Target, a DUF465 domain-containing protein from Pseudomonadota: MQTEHLDHALEQEFAGHGQTIHNLKVSDPAFKSLLELNHQIWREIHNIENGVTAASDDYLTALRKQRLSILDDVARHISAAEQ

Starting nanobody: QVQLQESGGGLVQAGGSLTLSCAVSGLIFRNYVMGWFRQAPGKEREFVAAIFGYVDFTYYTDSVKGRFTISRDNAKNTVFLQMNSLKPEDTAVYYCAALRSISFSDLSRPEGYDYWGQGTQVTVSS

Structure prediction before any mutation:
Amino acid sequence: MQTEHLDHALEQEFAGHGQTIHNLKVSDPAFKSLLELNHQIWREIHNIENGVTAASDDYLTALRKQRLSILDDVARHISAAEQ
Amino acid sequence: QVQLQESGGGLVQAGGSLTLSCAVSGLIFRNYVMGWFRQAPGKEREFVAAIFGYVDFTYYTDSVKGRFTISRDNAKNTVFLQMNSLKPEDTAVYYCAALRSISFSDLSRPEGYDYWGQGTQVTVSS
Repeated sequence: MQTEHLDHALEQEFAGHGQTIHNLKVSDPAFKSLLELNHQIWREIHNIENGVTAASDDYLTALRKQRLSILDDVARHISAAEQ
Repeated sequence: QVQLQESGGGLVQAGGSLTLSCAVSGLIFRNYVMGWFRQAPGKEREFVAAIFGYVDFTYYTDSVKGRFTISRDNAKNTVFLQMNSLKPEDTAVYYCAALRSISFSDLSRPEGYDYWGQGTQVTVSS
């Protein structure tokens, strides 16, 4: 999936914070890795939910839990950068 | 340069235990699924277990479930395979491998793994 698609989805999750996300992605390798991981997990969840990929319910649950943890981390980075 | 280096193999009696280690360098360890595969003489390389670094999830082939435990230490860039209740059928060269993809279907497919160790021999005697 393309980076523009990921940035759009995150911008909806964190409305009004798009410039901060962009700046962090460019300047902070750890934040960039966090976004890349979020995109990969989002894609896998989407593929399982739409029947493209077969997977166990336990695996899907683990992916969903991890994505929530990642989104919490993203929120913390954004808050710190905007203070 | 990515390197995966297995250790801990050896000769053990049936019913015994052994711990394999795999030291990993040259990649962002937490972003990779780590897997163990094994290859017995005359057989194809087969999946044993996988552990994610970014998702709390482990997966085992049926023949080792309940006997083997995969774990990882992200601070030391090391993955482990604790093997208990060993059987002669577990005799094989054990390979550590790293997978960038998070697709569930890729976990058990050797062709999907990006990097491989050189293997460590485990021999289980009767």

The site is mostly helical. The binder's CDR2 lies against target L37 and the stretch from D58 to Q66, while its CDR3 meets target Q40, I41, E44, A55 and Y59. Numbering runs sequentially along each chain, and mutations are always in the binder. Every structure and binding outcome here comes from computation, not experiment.

## Variant 1: N31Y + F104Y

Binder N31, in CDR1, has no lasting contact. F104, in CDR3, rests on target A55 and Y59 and makes a backbone hydrogen bond to E44. Basically, N31Y + F104Y pushes predicted binding sharply upward, and the variant replaces the start as the running best.

The pose shifts. Y31 covers target S33, L34 and L37 and hydrogen-bonds to the A30 backbone. Y104 keeps the old contacts and adds a backbone hydrogen bond with target Y59. Burying more nonpolar helix surface probably helps, though neither mutation is tested alone.

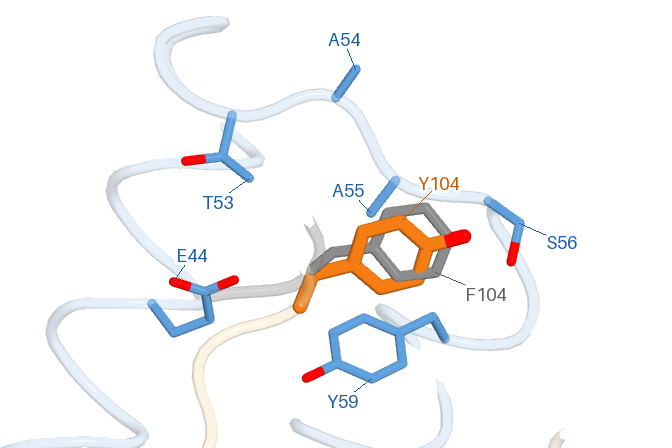
F104Y near target E44, A55 and Y59, with the old side chain gray, the new one orange and target residues blue. The close-ups each come from a single predicted structure, whose polar contacts are dashed; some don't hold up in repeat predictions, and the text doesn't count them.

## Variant 2: F57Y + I102P

Binder F57, in CDR2, lies against target D58, Y59 and A62. I102, in CDR3, touches target I41 and L63 and makes a backbone hydrogen bond to Y59. With F57Y + I102P, predicted affinity goes up, and both mutations carry forward.

Y57 keeps the same partners, and P102 keeps all but target L63. Binder Y54 gains target L34. These contacts explain little, but proline may stiffen CDR3 in a useful shape.

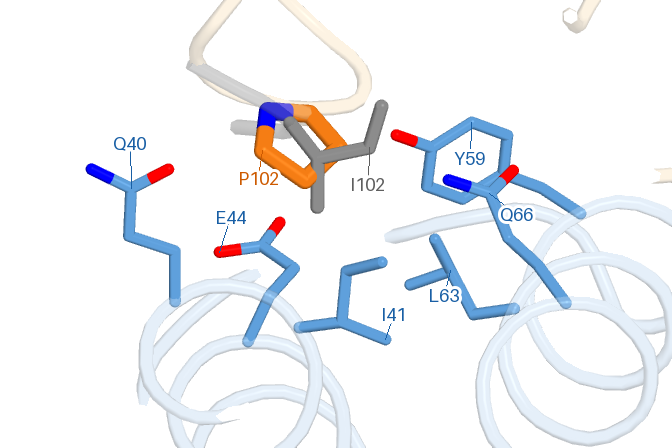
I102P near target I41, Y59 and L63.

## Variant 3: I28R + R100D

Binder I28, in CDR1, touches target A30. R100, in CDR3, lies along target L37 and hydrogen-bonds to the side chain and backbone of S33. In silico, I28R + R100D should lower affinity greatly, so the running best stands.

The model finds no reliable placement for this binder. Aspartate is short and negative, plausibly a poor match for a patch beside target E36, but I28R may also contribute.

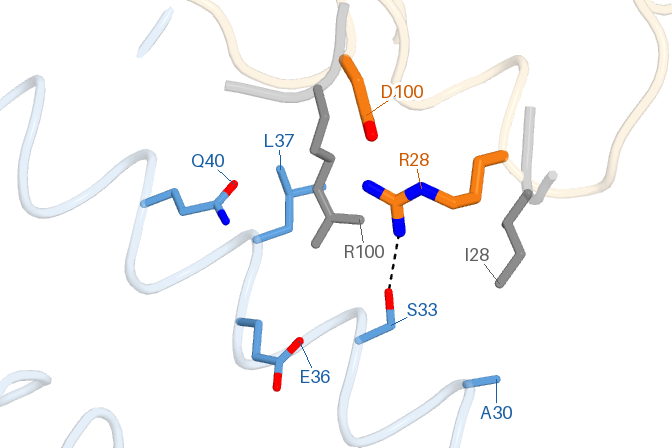
I28R + R100D near target A30, S33, E36 and L37.

## Variant 4: R100T + S103W

Binder R100 holds target S33 and L37, while S103, also in CDR3, only grazes target E44 and Y59. The computed call on R100T + S103W is unfavorable, and the pair is dropped.

Neither new residue keeps a stable contact, and binder P102 loses target I41. Threonine probably lacks arginine's reach, and tryptophan's bulk finds no partner.

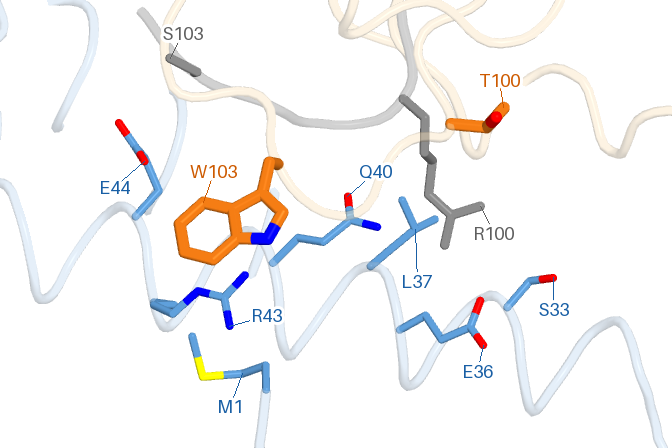
R100T + S103W near target S33, L37 and E44.

## Variant 5: R30G + R100I

Consider R30G + R100I. Binder R30, in CDR1, sits near the like charge of target R76, and R100 engages target S33 and L37. Relative to the running best, predicted affinity is lowered, so neither mutation is kept.

G30 contacts nothing, I100 only brushes target L37, and binder Y31 loses target A30 and S33. Any relief of charge repulsion seems outweighed by the lost hydrogen bonds or by glycine loosening CDR1.

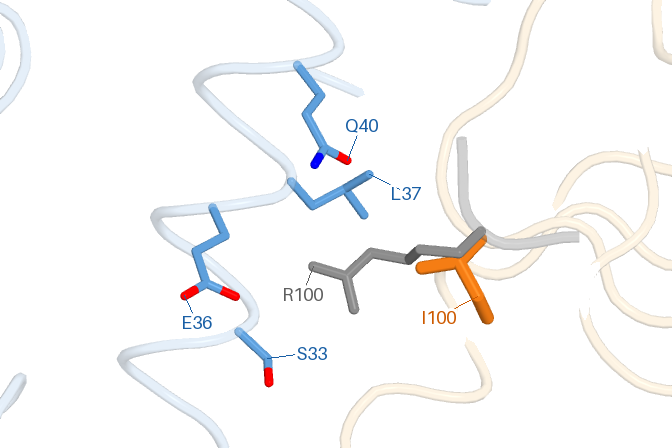
R100I near target S33 and L37.

## Variant 6: Y57W + R100K

Binder Y57 covers target D58, Y59 and A62, and R100 reaches target S33 and L37. Basically, Y57W + R100K leaves predicted binding about where it is, and the running best is unchanged.

W57 stays on target Y59 and A62 and hydrogen-bonds to D58. K100 keeps target L37 and a hydrogen bond to S33. Lysine shares arginine's long stem and positive tip, which may be why it is tolerated where the shorter replacements seem not to be.

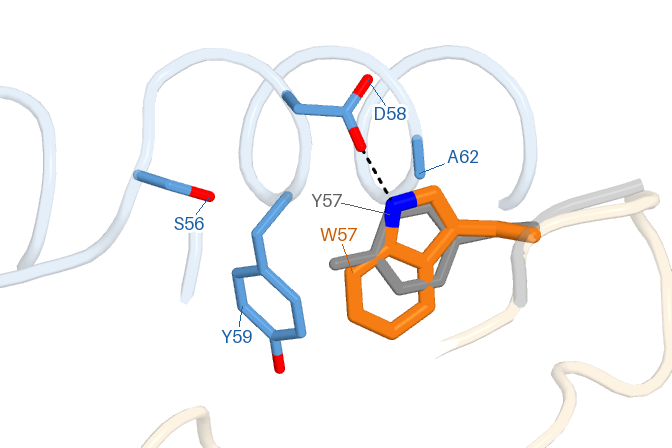
Y57W near target D58, Y59 and A62.

## Variant 7: Y31N + Y104L

Binder Y31 spans target A30, S33, L34 and L37, and Y104 rests on target A55 and Y59. For Y31N + Y104L, predicted affinity is far down, and the variant is set aside.

No dependable complex emerges. Restoring asparagine presumably gives up the CDR1 patch, while leucine removes a flat ring from beside target Y59. Their shares of the loss cannot be separated.

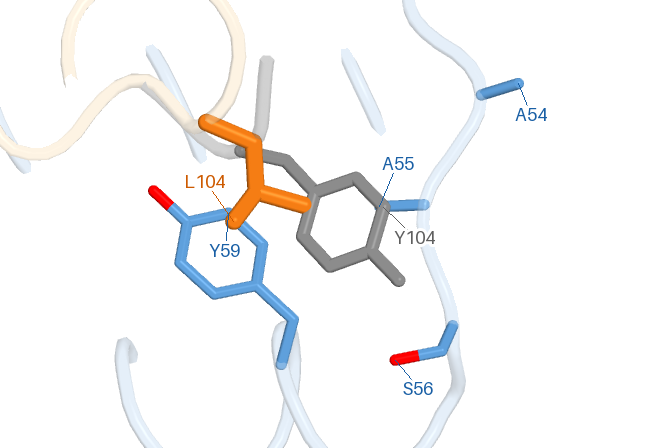
Y104L near target A55 and Y59.

## Variant 8: Y54F + P102A

Binder Y54, in CDR2, contacts target L34, Q66, S69 and I70 and hydrogen-bonds to D73. P102 touches target I41 and makes a backbone hydrogen bond to Y59. In silico, Y54F + P102A should weaken binding substantially, and it is not kept.

A102 preserves proline's contacts, but F54 loses target L34 and D73. Binder R100 trades target L37 for a salt bridge with E36. The missing tyrosine hydroxyl is the likeliest cause, since phenylalanine cannot donate a hydrogen bond to the aspartate.

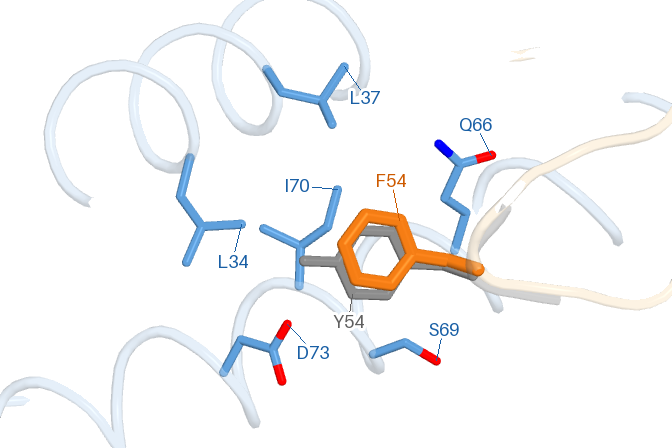
Y54F near target Q66, S69, I70 and D73.

## Variant 9: Y31L + Y104F

Binder Y31 covers target S33, L34 and L37 and bonds to the A30 backbone, while Y104 sits on target A55 and Y59. The computed call on Y31L + Y104F is neutral, so both tyrosines stay.

L31 loses the hydrogen bond but covers the same patch, and F104 keeps its partners. Neither hydroxyl appears essential, which suggests that position 31 mainly supplies nonpolar bulk.

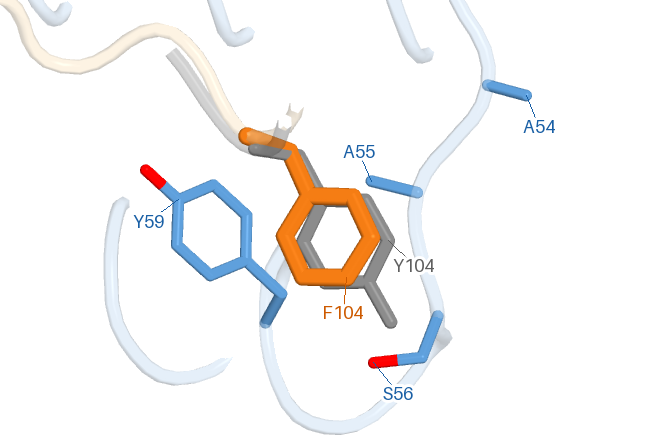
Y104F near target A55 and Y59.

## Variant 10: I28L + Y57L

Consider I28L + Y57L. Binder I28 touches target A30, and Y57 lies across target D58, Y59 and A62. Against the running best, predicted affinity is much lower, and the pair is discarded.

L57 retains only target D58. L28 moves onto target S33, L34 and L37, and binder Y31 shifts toward target Q66 and S69. Either the lost ring or the rearranged CDR1 could be responsible.

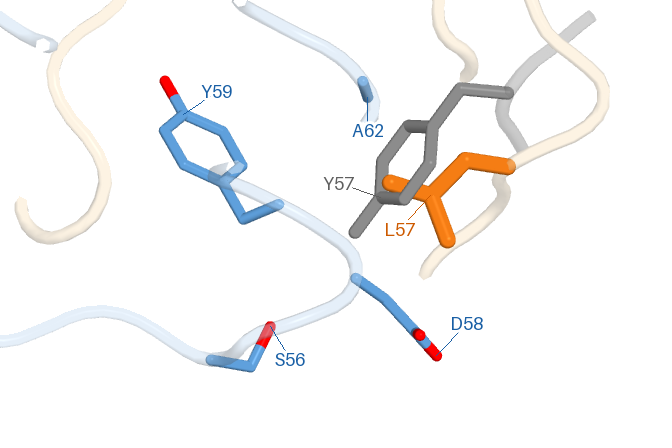
Y57L near target D58, Y59 and A62.

## Variant 11: Y54R + P102F

Binder Y54 lies by target L34, Q66, S69 and I70 and bonds to D73, while P102 meets target I41 and Y59. Basically, Y54R + P102F pushes predicted binding downward, so the running best holds.

R54 forms a salt bridge with target D73 and hydrogen bonds with Q66 and S69, but leaves I70 and approaches the positive R76. F102 adds target L37, L63 and Q66, while binder Y31 loses target A30 and S33. The new contacts may come at the price of charge repulsion and a displaced CDR1.

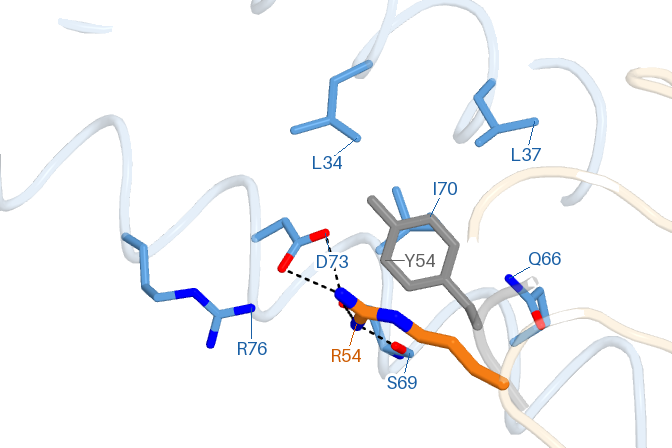
Y54R near target S69, D73 and R76.

## Variant 12: Y54K + Y57L

Binder Y54 reaches target I70, D73 and their neighbors, and Y57 covers target D58, Y59 and A62. With Y54K + Y57L, predicted affinity is down, and both tyrosines remain.

K54 makes only glancing contact with target Q66 and S69, and L57 loses target A62. Flexible or branched chains probably cover this helix less well than rings do.

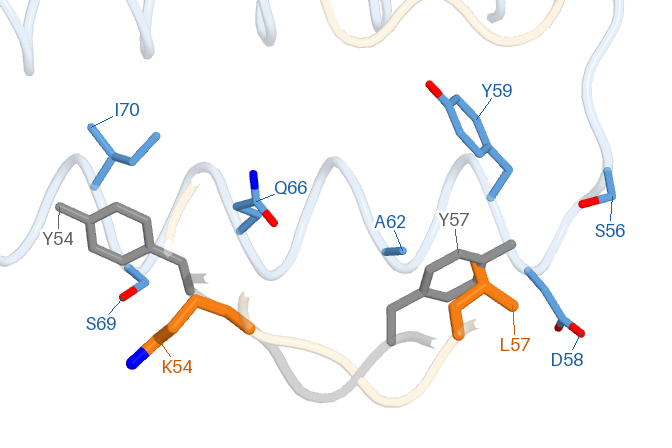
Y54K + Y57L near target Y59, A62, Q66 and S69.

## Variant 13: F52P + Y104T

Binder F52, in CDR2, nestles against target Y59, A62, L63 and Q66, and Y104 meets target A55 and Y59. In silico, F52P + Y104T should reduce affinity severely, and the variant is dropped.

The pose shifts, P52 holds no contact, and T104 keeps only target Y59. Proline likely vacates a central spot and may distort CDR2, though the smaller residue at 104 could also matter.

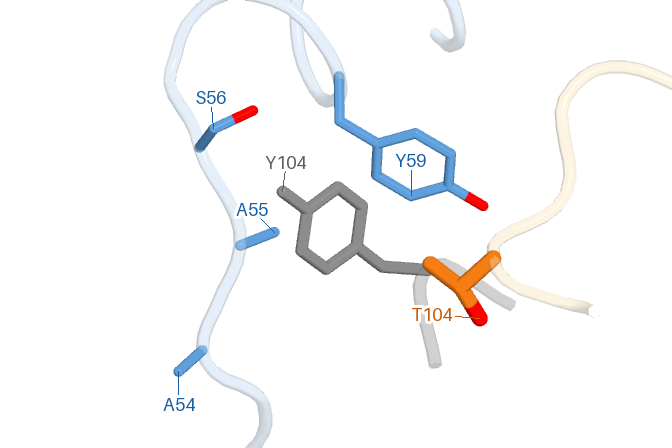
Y104T near target A55 and Y59.

## Variant 14: P102A + Y104E

Binder P102 touches target I41 and bonds through its backbone to Y59, and Y104 rests on target A55 and Y59. The computed call on P102A + Y104E is neutral, leaving the running best in place.

A102 keeps those contacts and adds target E44. E104 stays against target Y59 and hydrogen-bonds to S56, which may compensate for the missing ring. Alanine's apparent tolerance here points further toward Y54F as the problem in variant 8.

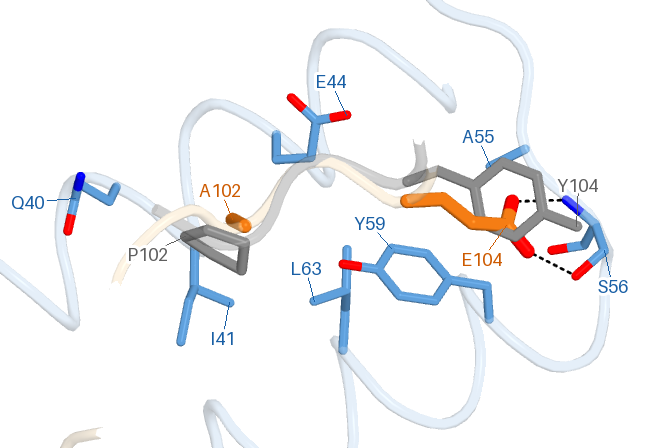
P102A + Y104E near target I41, E44, S56 and Y59.

## Variant 15: F52H + G53R

Consider F52H + G53R. Binder F52 contacts target Y59, A62, L63 and Q66, while its neighbor G53 has no regular partner. Relative to the running best, predicted affinity is raised, and both mutations carry forward.

H52 keeps a ring against target Y59, R53 reaches target L37, and both hydrogen-bond to Q66. Binder Y57 leaves target Y59 and gains a hydrogen bond with K65. Satisfying the amide of target Q66 while retaining packing plausibly explains the pair's gain.

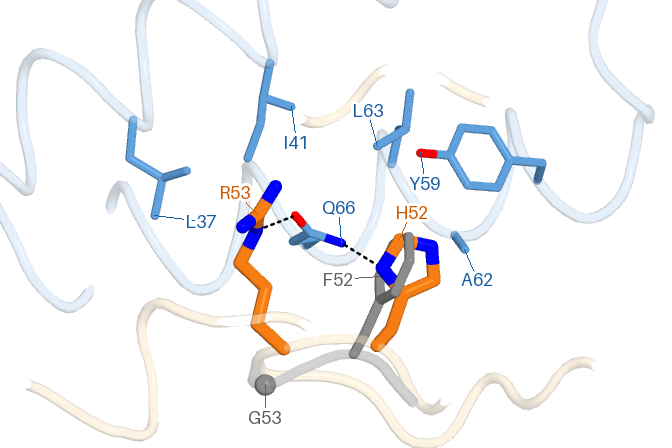
F52H + G53R near target L37, Y59 and Q66.

## Variant 16: S103N + Y104L

Binder S103 lightly touches target E44 and Y59, and Y104 lies on target A55 and Y59. Basically, S103N + Y104L pushes predicted binding steeply downward, and the pair is rejected.

The binder's position becomes uncertain, as it does with Y104L in variant 7. Leucine offers neither a ring nor glutamate's hydrogen bonds, making it the suspect, although it is never tested alone.

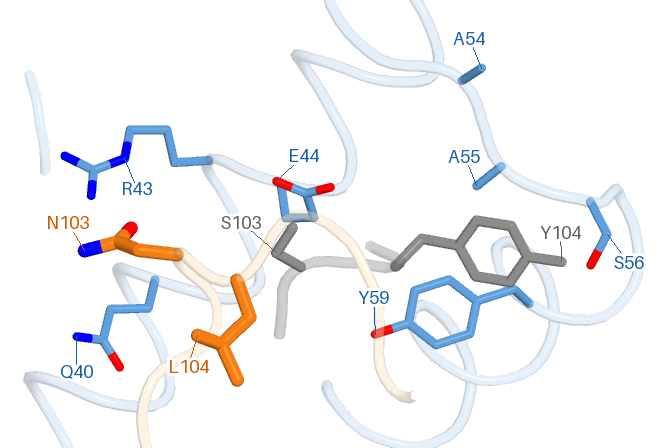
S103N + Y104L, laid onto the earlier design's pose, near target E44, A55 and Y59.

## What the target wants

The overall best is variant 15, carrying N31Y + F52H + G53R + F57Y + I102P + F104Y. Its modelled interface is confident, and it is predicted to bind far better than the start.

Final sequence: QVQLQESGGGLVQAGGSLTLSCAVSGLIFRYYVMGWFRQAPGKEREFVAAIHRYVDYTYYTDSVKGRFTISRDNAKNTVFLQMNSLKPEDTAVYYCAALRSPSYSDLSRPEGYDYWGQGTQVTVSS

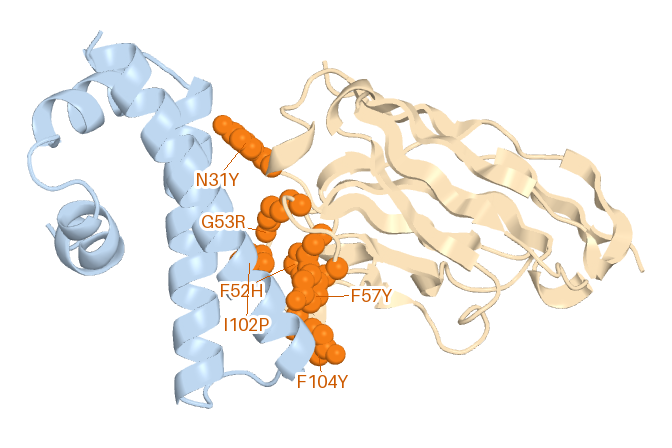
The whole final complex, with the target pale blue, the binder pale orange and the side chains that differ from the start as orange spheres.

In CDR1, the predictions favor tyrosine or leucine at 31, covering target L34 and L37. In CDR2, they favor histidine and arginine together at 52 and 53, bonding to target Q66. Position 54 prefers tyrosine, which both covers target I70 and bonds to D73, and position 57 prefers an aromatic ring by target A62.

In CDR3, they favor a long, positive side chain at 100 for target S33 and L37, and a compact proline or alanine at 102 against target I41. Position 104 suits a ring beside target A55 and Y59, or a glutamate that reaches S56.

The predictions disfavor proline at 52, replacing tyrosine at 54, leucine at 57, short side chains at 100, and leucine or threonine at 104. Because every variant changes a pair of residues, these preferences remain inferences.